User: The target is a DUF2533 domain-containing protein from Paenibacillus: MSVHEAITKHTRKQNAHLERFLKLEERREQAIDEAVRLCAEGRPFSVETINAITGEINAHATQGISPTRVYVTPAMIEDFVRRSK

The starting minibinder is: GLSKEDWEIIRNFVENNMRGRIELLFKAALRAAEYFEKSKYKSEKAFEEAVLEATRKLVVASFLELFPDVADDKDMKEIRKIVEKWFDKVVNQ

A model of the two together, with the target as the first chain:
């Protein structure tokens, strides 16, 4: 296999891997925004949806090169809302 | 070992693609970290520098995984030096 062929082969796979990460990240951001909105309104909120997606992102990162994310606690949501006021 | 022509292909690829990979992975890493990690730093600049350093590891790894089929361990160490040099060059400009 030539150097050029190695680059072409692996770059396509990397691009697909990163595109999947970006879709997961968008879903996670939407879940965070919802929890933040509910918390800011003084309403009950949950981090379970956020952390299910966090688990998917971290599992995805074991299969290729993409970022990992920290799991989120209710206190982290509350702290973010407080800092935003 | 890699030929002189092979080394030219590798160096040109790293040079021409470094900025794009940094921008993509840094943007992705920055977006998520702004929610929960930014406040832990003395300044916005210090936060962005920390995110960029974490991004460095991902960018370097992404270039290095392209070559194990064509480069031995000795050549891979040299490729890492080239990748790290270009990362630093792009970031510091």
């Amino acid at each position: 296999m030539s150097v050029h062929e190695a680059i072409t082969k692996h770059t396509r796979k990397q691009n697909a891997h990163l595109e999947r990460f970006l879709k997961l990240e968008e879903r996670r951001e939407q879940a965070i925004d919802e929890a933040v909105r509910l918390c800011a309104e003084g309403r009950p909120f949950s981090v379970e949806t956020i952390n299910a997606i966090t688990g998917e992102i971290n599992a995805h990162a074991t299969q290729g090169i993409s970022p990992t994310r920290v799991y989120v606690t209710p206190a982290m949501i509350e702290d973010f809302v407080r800092r935003s006021k | 070992g890699l030929s002189k022509e092979d080394w030219e292909i590798i160096r040109n690829f790293v040079e021409n693609n470094m900025r794009g990979r940094i921008e993509l992975l840094f943007k992705a890493a920055l977006r998520a970290a702004e929610y929960f990690e930014k406040s832990k730093y003395k300044s916005e600049k210090a936060f962005e520098e920390a995110v960029l350093e974490a991004t460095r590891k991902l960018v370097v790894a992404s270039f290095l995984e392209l070559f194990p089929d064509v480069a031995d361990d000795k050549d891979m160490k040299e490729i890492r030096k080239i990748v790290e040099k270009w990362f630093d060059k792009v970031v510091n400009q």

How does it sit on the target?

Advisor: All structures and outcomes here are computed, and none has been confirmed by experiment. The binder uses two helices and a loop. Early in its first helix, it covers target V3 and I7. Farther along, binder Y35 and F36 meet a hydrophobic patch of target I32, V72, M76, I77 and F80. The second helix lies against target H10, Q14 and the loop around I65, and the binder's following loop reaches the target's N-terminus.

User: The first step is R31N. Binder R31, in the first helix, forms a salt bridge with target E29. Would you expect the edit to help engagement?

Advisor: No, predicted engagement seems unaffected. Asparagine only grazes target E25, E29 and R69, while binder A28 gains contact with target P67 and binder A32 a backbone hydrogen bond to target E25. These may offset the lost bridge. The start remains the working design, which changes only when an edit improves on it.

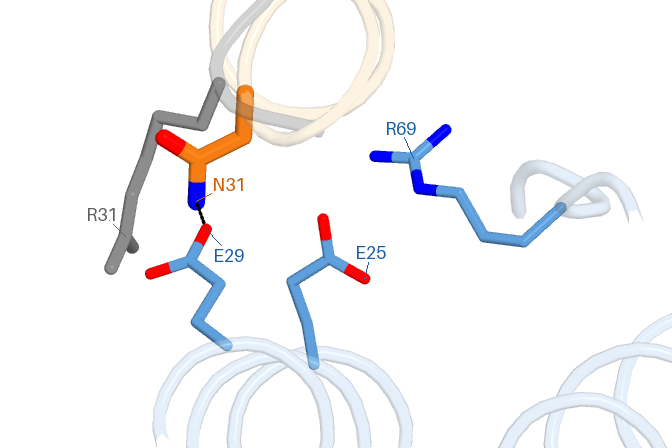
R31N near target E25, E29 and R69, with the old side chain gray, the new one orange and target residues blue. Dashes in these pictures mark polar contacts in a single prediction; only those that persist from model to model count as bonds in the text.

User: Binder L25, in the same helix, rests against target L18. How would binding shift with L25V?

Advisor: It would probably not shift. The shorter valine has no stable contact with the target, suggesting that the leucine's contact contributes little.

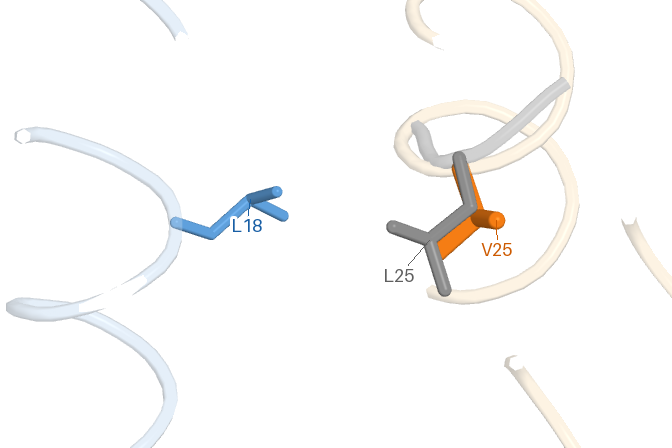
L25V beside target L18.

User: In the second helix, binder A61 touches target I65. Does the A61V variant bind more tightly than the working design?

Advisor: No, predicted binding is weaker. Valine still touches target I65, so the contacts don't explain it. Branching next to the backbone, which helices accommodate poorly, may be the cost.

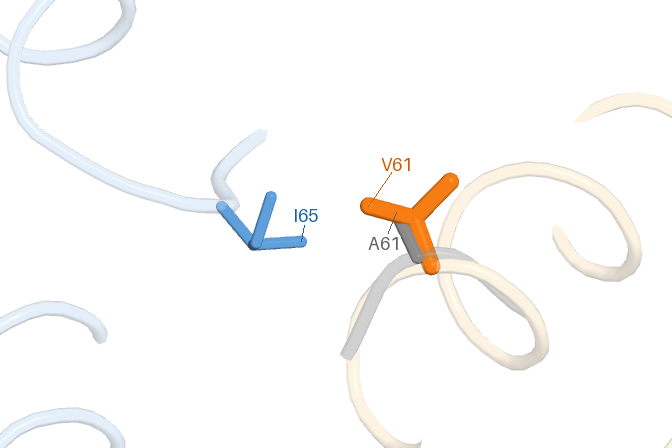
A61V beside target I65.

User: The binder's loop residue V70 nestles against target M1, V3 and A6. Should V70I help?

Advisor: No, modelled engagement is about the same. Isoleucine meets the same residues, so its extra carbon appears to add little. Elsewhere, binder L58 loses touch with target S66.

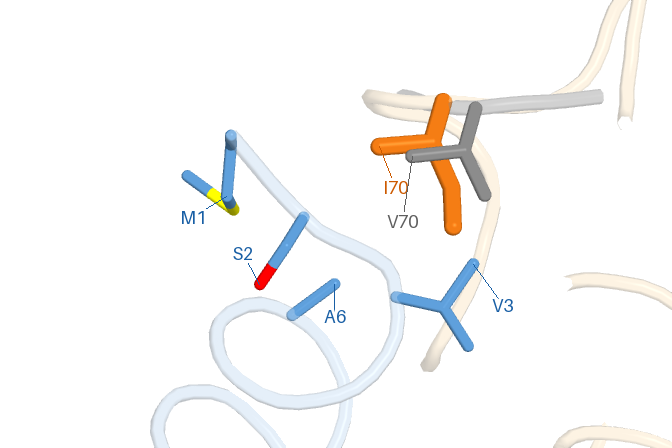
V70I with target M1, S2, V3 and A6.

User: Binder L58, in the second helix, lies along target I65, S66 and P67. What would L58N do to binding?

Advisor: Probably very little. Asparagine keeps only the contact with target I65, which suggests that broad hydrophobic coverage from this position is dispensable.

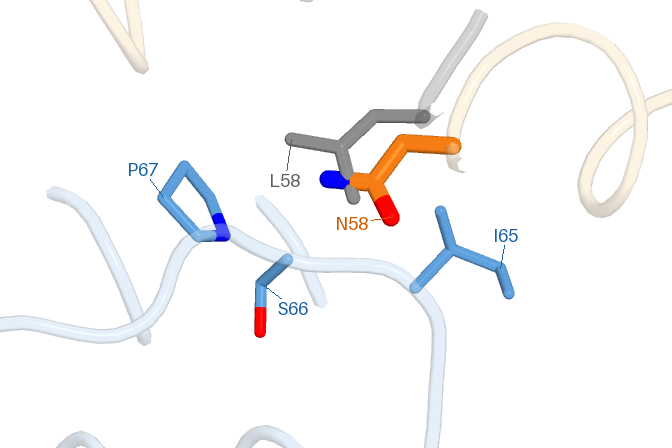
L58N with target I65, S66 and P67.

User: Binder L66, at the end of that helix, presses against target H10. Does L66A bind more tightly?

Advisor: Yes, it is predicted to bind much more tightly, and L66A enters the working design. Alanine still touches target H10, which now also hydrogen-bonds with binder R21 and the backbone of binder S62. That backbone gives up its bond to target Q14, and binder L25 and L58 lose target L18 and S66, respectively. The smaller side chain plausibly lets its neighbors settle around the histidine.

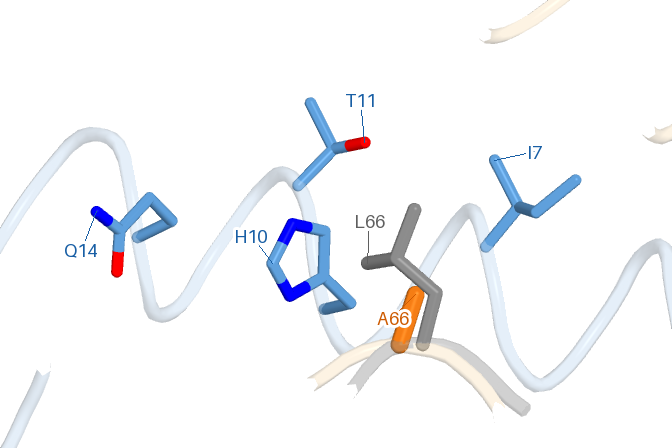
L66A with target I7, H10, T11 and Q14.

User: Binder Y35, in the first helix, contacts target I32 and F80 and hydrogen-bonds to target D33, with a backbone bond to target R83. Would you expect Y35G to help?

Advisor: No, it should hinder engagement severely. Of those contacts, only the backbone bond survives, and binder S39 loses a hydrogen bond to target R83. New contacts from binder R31 and S62 don't compensate. Losing both ring and hydroxyl is the likely cause, and glycine may also loosen the helix.

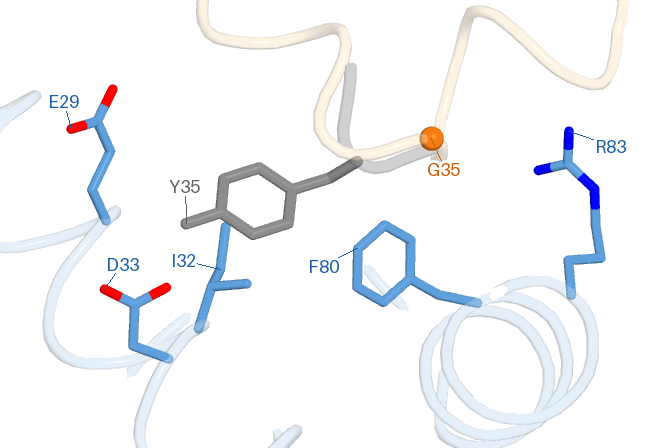
Y35G with target E29, I32, D33, F80 and R83.

User: Next door, binder F36 sits among target I32, V72, M76 and I77. How would binding shift with F36I?

Advisor: It would likely weaken. Isoleucine keeps target I32 and M76 and picks up F80, but loses V72 and I77. Despite added contacts elsewhere, including binder E37 with target V70, it seems to fill this patch less well than the broad phenyl ring.

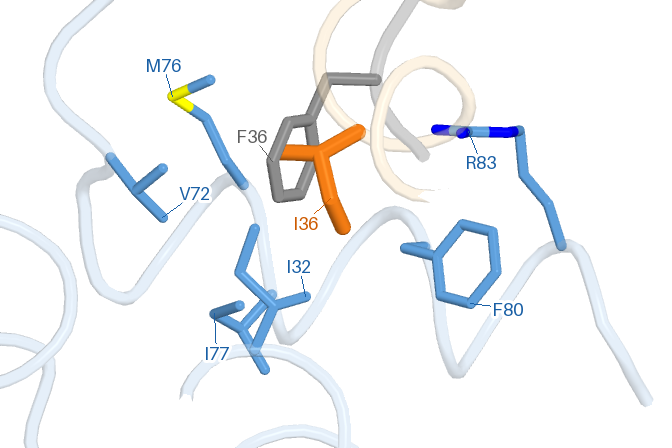
F36I with target I32, V72, M76, I77 and F80.

User: Binder A28, in the first helix, touches target F21 and has a backbone hydrogen bond to target R69. Is A28M a tighter binder than the working design?

Advisor: No, computed binding is essentially unchanged. Methionine keeps both contacts and reaches target L18 and L22, while binder E65 gains a salt bridge to target K13. However, binder L24 loses target L18, and binder S39 its bond to target R83, so gains and losses may cancel.

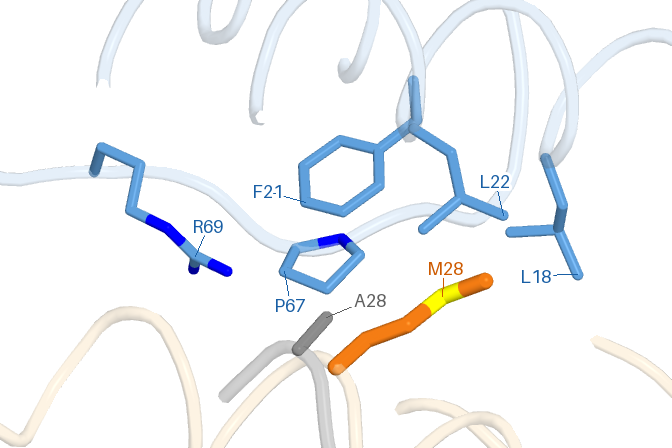
A28M with target L18, F21, L22 and R69.

User: With L66A in place, binder V70 touches target V3 and A6. Would V70I help in this setting?

Advisor: No, predicted engagement again seems unaffected. Isoleucine adds target M1, but a contact with a possibly mobile chain end may be worth little.

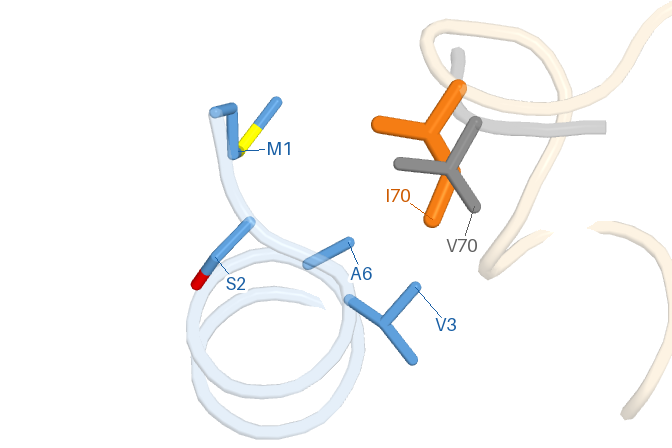
V70I near target M1, S2, V3 and A6.

User: Back at binder F36, against target I32, V72, M76 and I77, how would binding respond to F36H?

Advisor: It would likely weaken. Histidine retains only target V72 and M76, and binder S39 loses its hydrogen bond to target R83. Taken with F36I, this suggests that the patch wants a side chain both large and nonpolar, and a smaller, polar ring falls short.

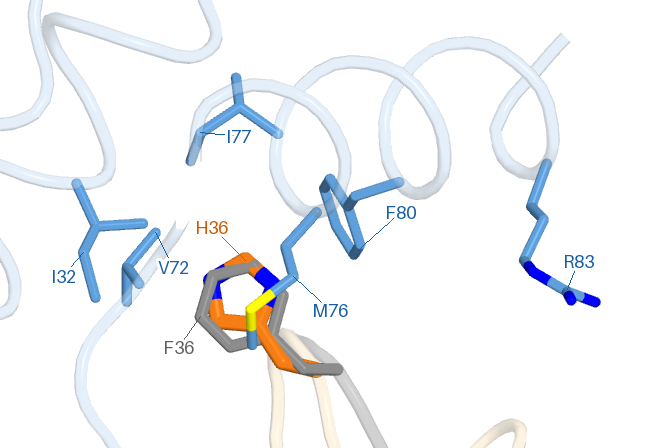
F36H with target I32, V72, M76 and I77.

User: Binder I9, early in the first helix, leans on target V3. Does the I9K variant bind more tightly?

Advisor: Yes, tighter binding is predicted, and I9K joins L66A in the working design. Lysine only brushes target V3, H4 and I7, so the contacts offer no clear explanation. A flexible, charged side chain may simply suit this edge of the interface.

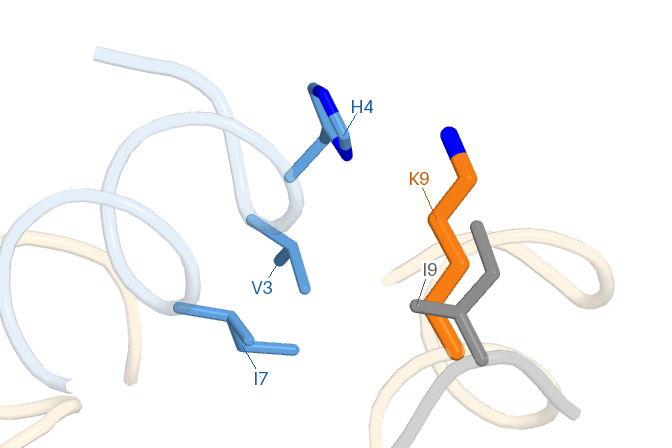
I9K with target V3, H4 and I7.

User: Given that light contact between binder K9 and target V3, H4 and I7, would you expect K9R to help?

Advisor: No, engagement should stay about the same, so lysine remains. Arginine lies against target H4 and hydrogen-bonds to it, but a bond that probably competes with water may bring little net gain.

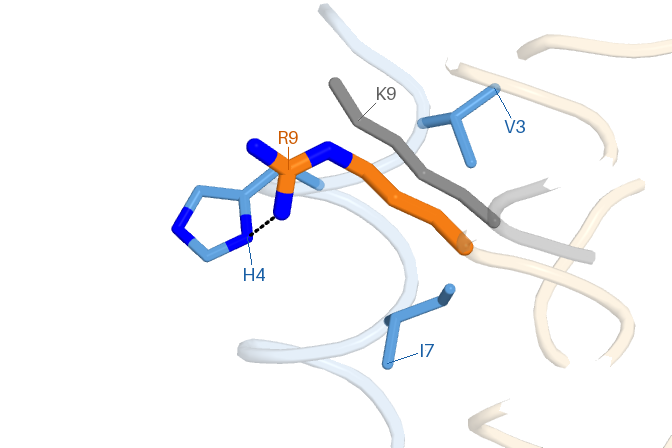
K9R with target V3, H4 and I7.

User: Binder A66 sits against target H10. How would binding shift with A66N?

Advisor: It would likely weaken sharply. Asparagine keeps that contact and hydrogen-bonds to target T11, and binder S62 and D69 gain polar contacts too. Yet binder F13 and R21 both lose their hold on target H10. As with leucine, extra bulk here appears to disturb the arrangement around the histidine.

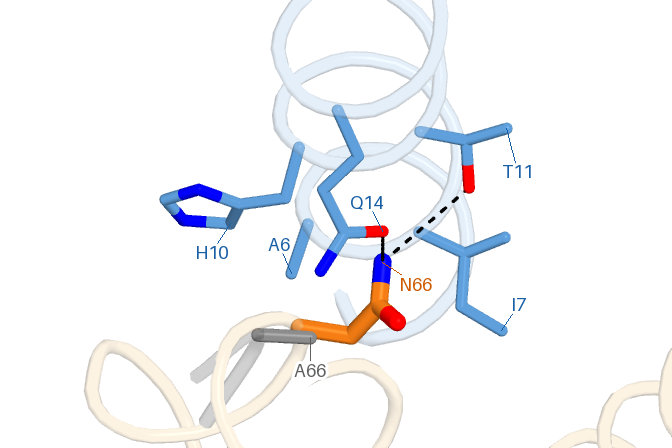
A66N with target I7, H10, T11 and Q14.

User: Binder A29, in the first helix, scarcely reaches target R69. Does A29N bind more tightly than the working design?

Advisor: Yes, it is expected to bind more tightly, and A29N is carried forward. Asparagine hydrogen-bonds to target R69, and binder F36 gains contact with target F80. The amide oxygen is a good acceptor for arginine, and this link may help seat the helix.

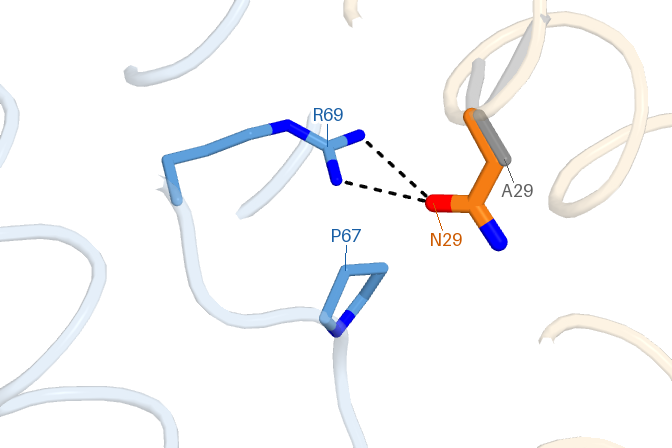
A29N with target P67 and R69.

User: Binder A61 still touches target I65 from the second helix. Would A61L help engagement?

Advisor: No, it seems unaffected in the prediction. Leucine meets the same partner, while binder F36 loses target F80. The added bulk appears to be tolerated without being useful.

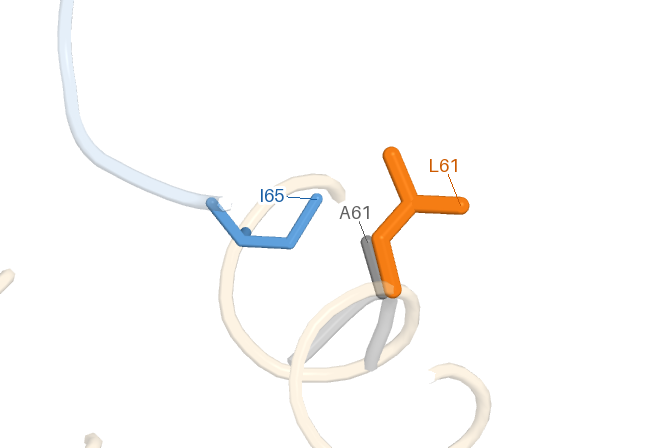
A61L beside target I65.

User: And how would binding shift if that alanine against target I65 took the edit A61Q?

Advisor: It would probably not shift. Glutamine also rests on target I65, while binder S39 loses its hydrogen bond to target R83. Both leucine and glutamine suit helices, which fits the idea that valine's branching is the problem, although A61V is judged in an earlier design.

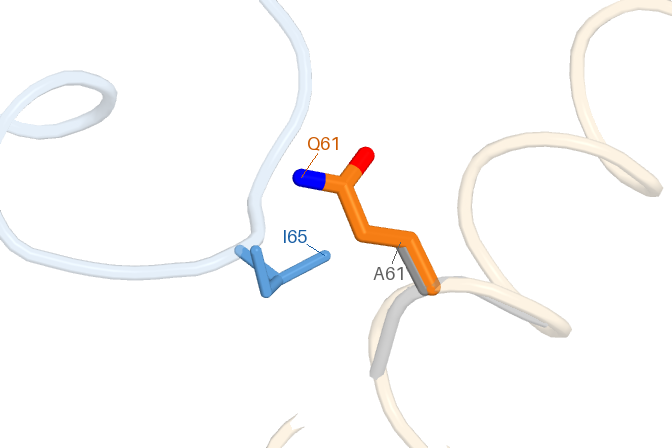
A61Q beside target I65.

User: Which design comes out best overall?

Advisor: The I9K/A29N/L66A variant, which has a confidently modelled interface and is predicted to bind far better than the start: GLSKEDWEKIRNFVENNMRGRIELLFKANLRAAEYFEKSKYKSEKAFEEAVLEATRKLVVASFLEAFPDVADDKDMKEIRKIVEKWFDKVVNQ

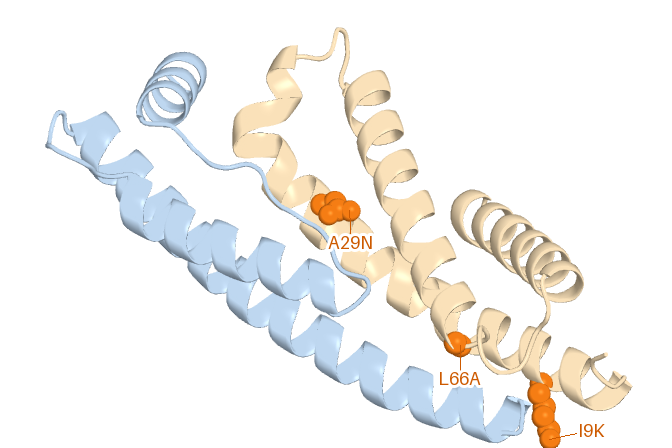
The whole final complex, with the target pale blue, the binder pale orange and the side chains of I9K/A29N/L66A as orange spheres.

User: What does this target want from a binder?

Advisor: The predictions favor two main anchors. One is the aromatic pair at binder 35 and 36: tyrosine to cover target I32 and F80 and bond to D33, and phenylalanine to fill the hydrophobic patch around target V72, M76 and I77. The other surrounds target H10, where a small alanine at binder 66 appears to leave room for binder F13, R21 and S62. They also favor asparagine at binder 29, facing target R69, and lysine or arginine at binder 9.

Binder positions 25, 28, 31, 58 and 70 tolerate the edits tried without a predicted gain, so an added contact alone is no sign of improvement. The predictions argue against glycine at binder 35, smaller or more polar side chains at 36, valine at 61, and larger residues such as leucine or asparagine at 66.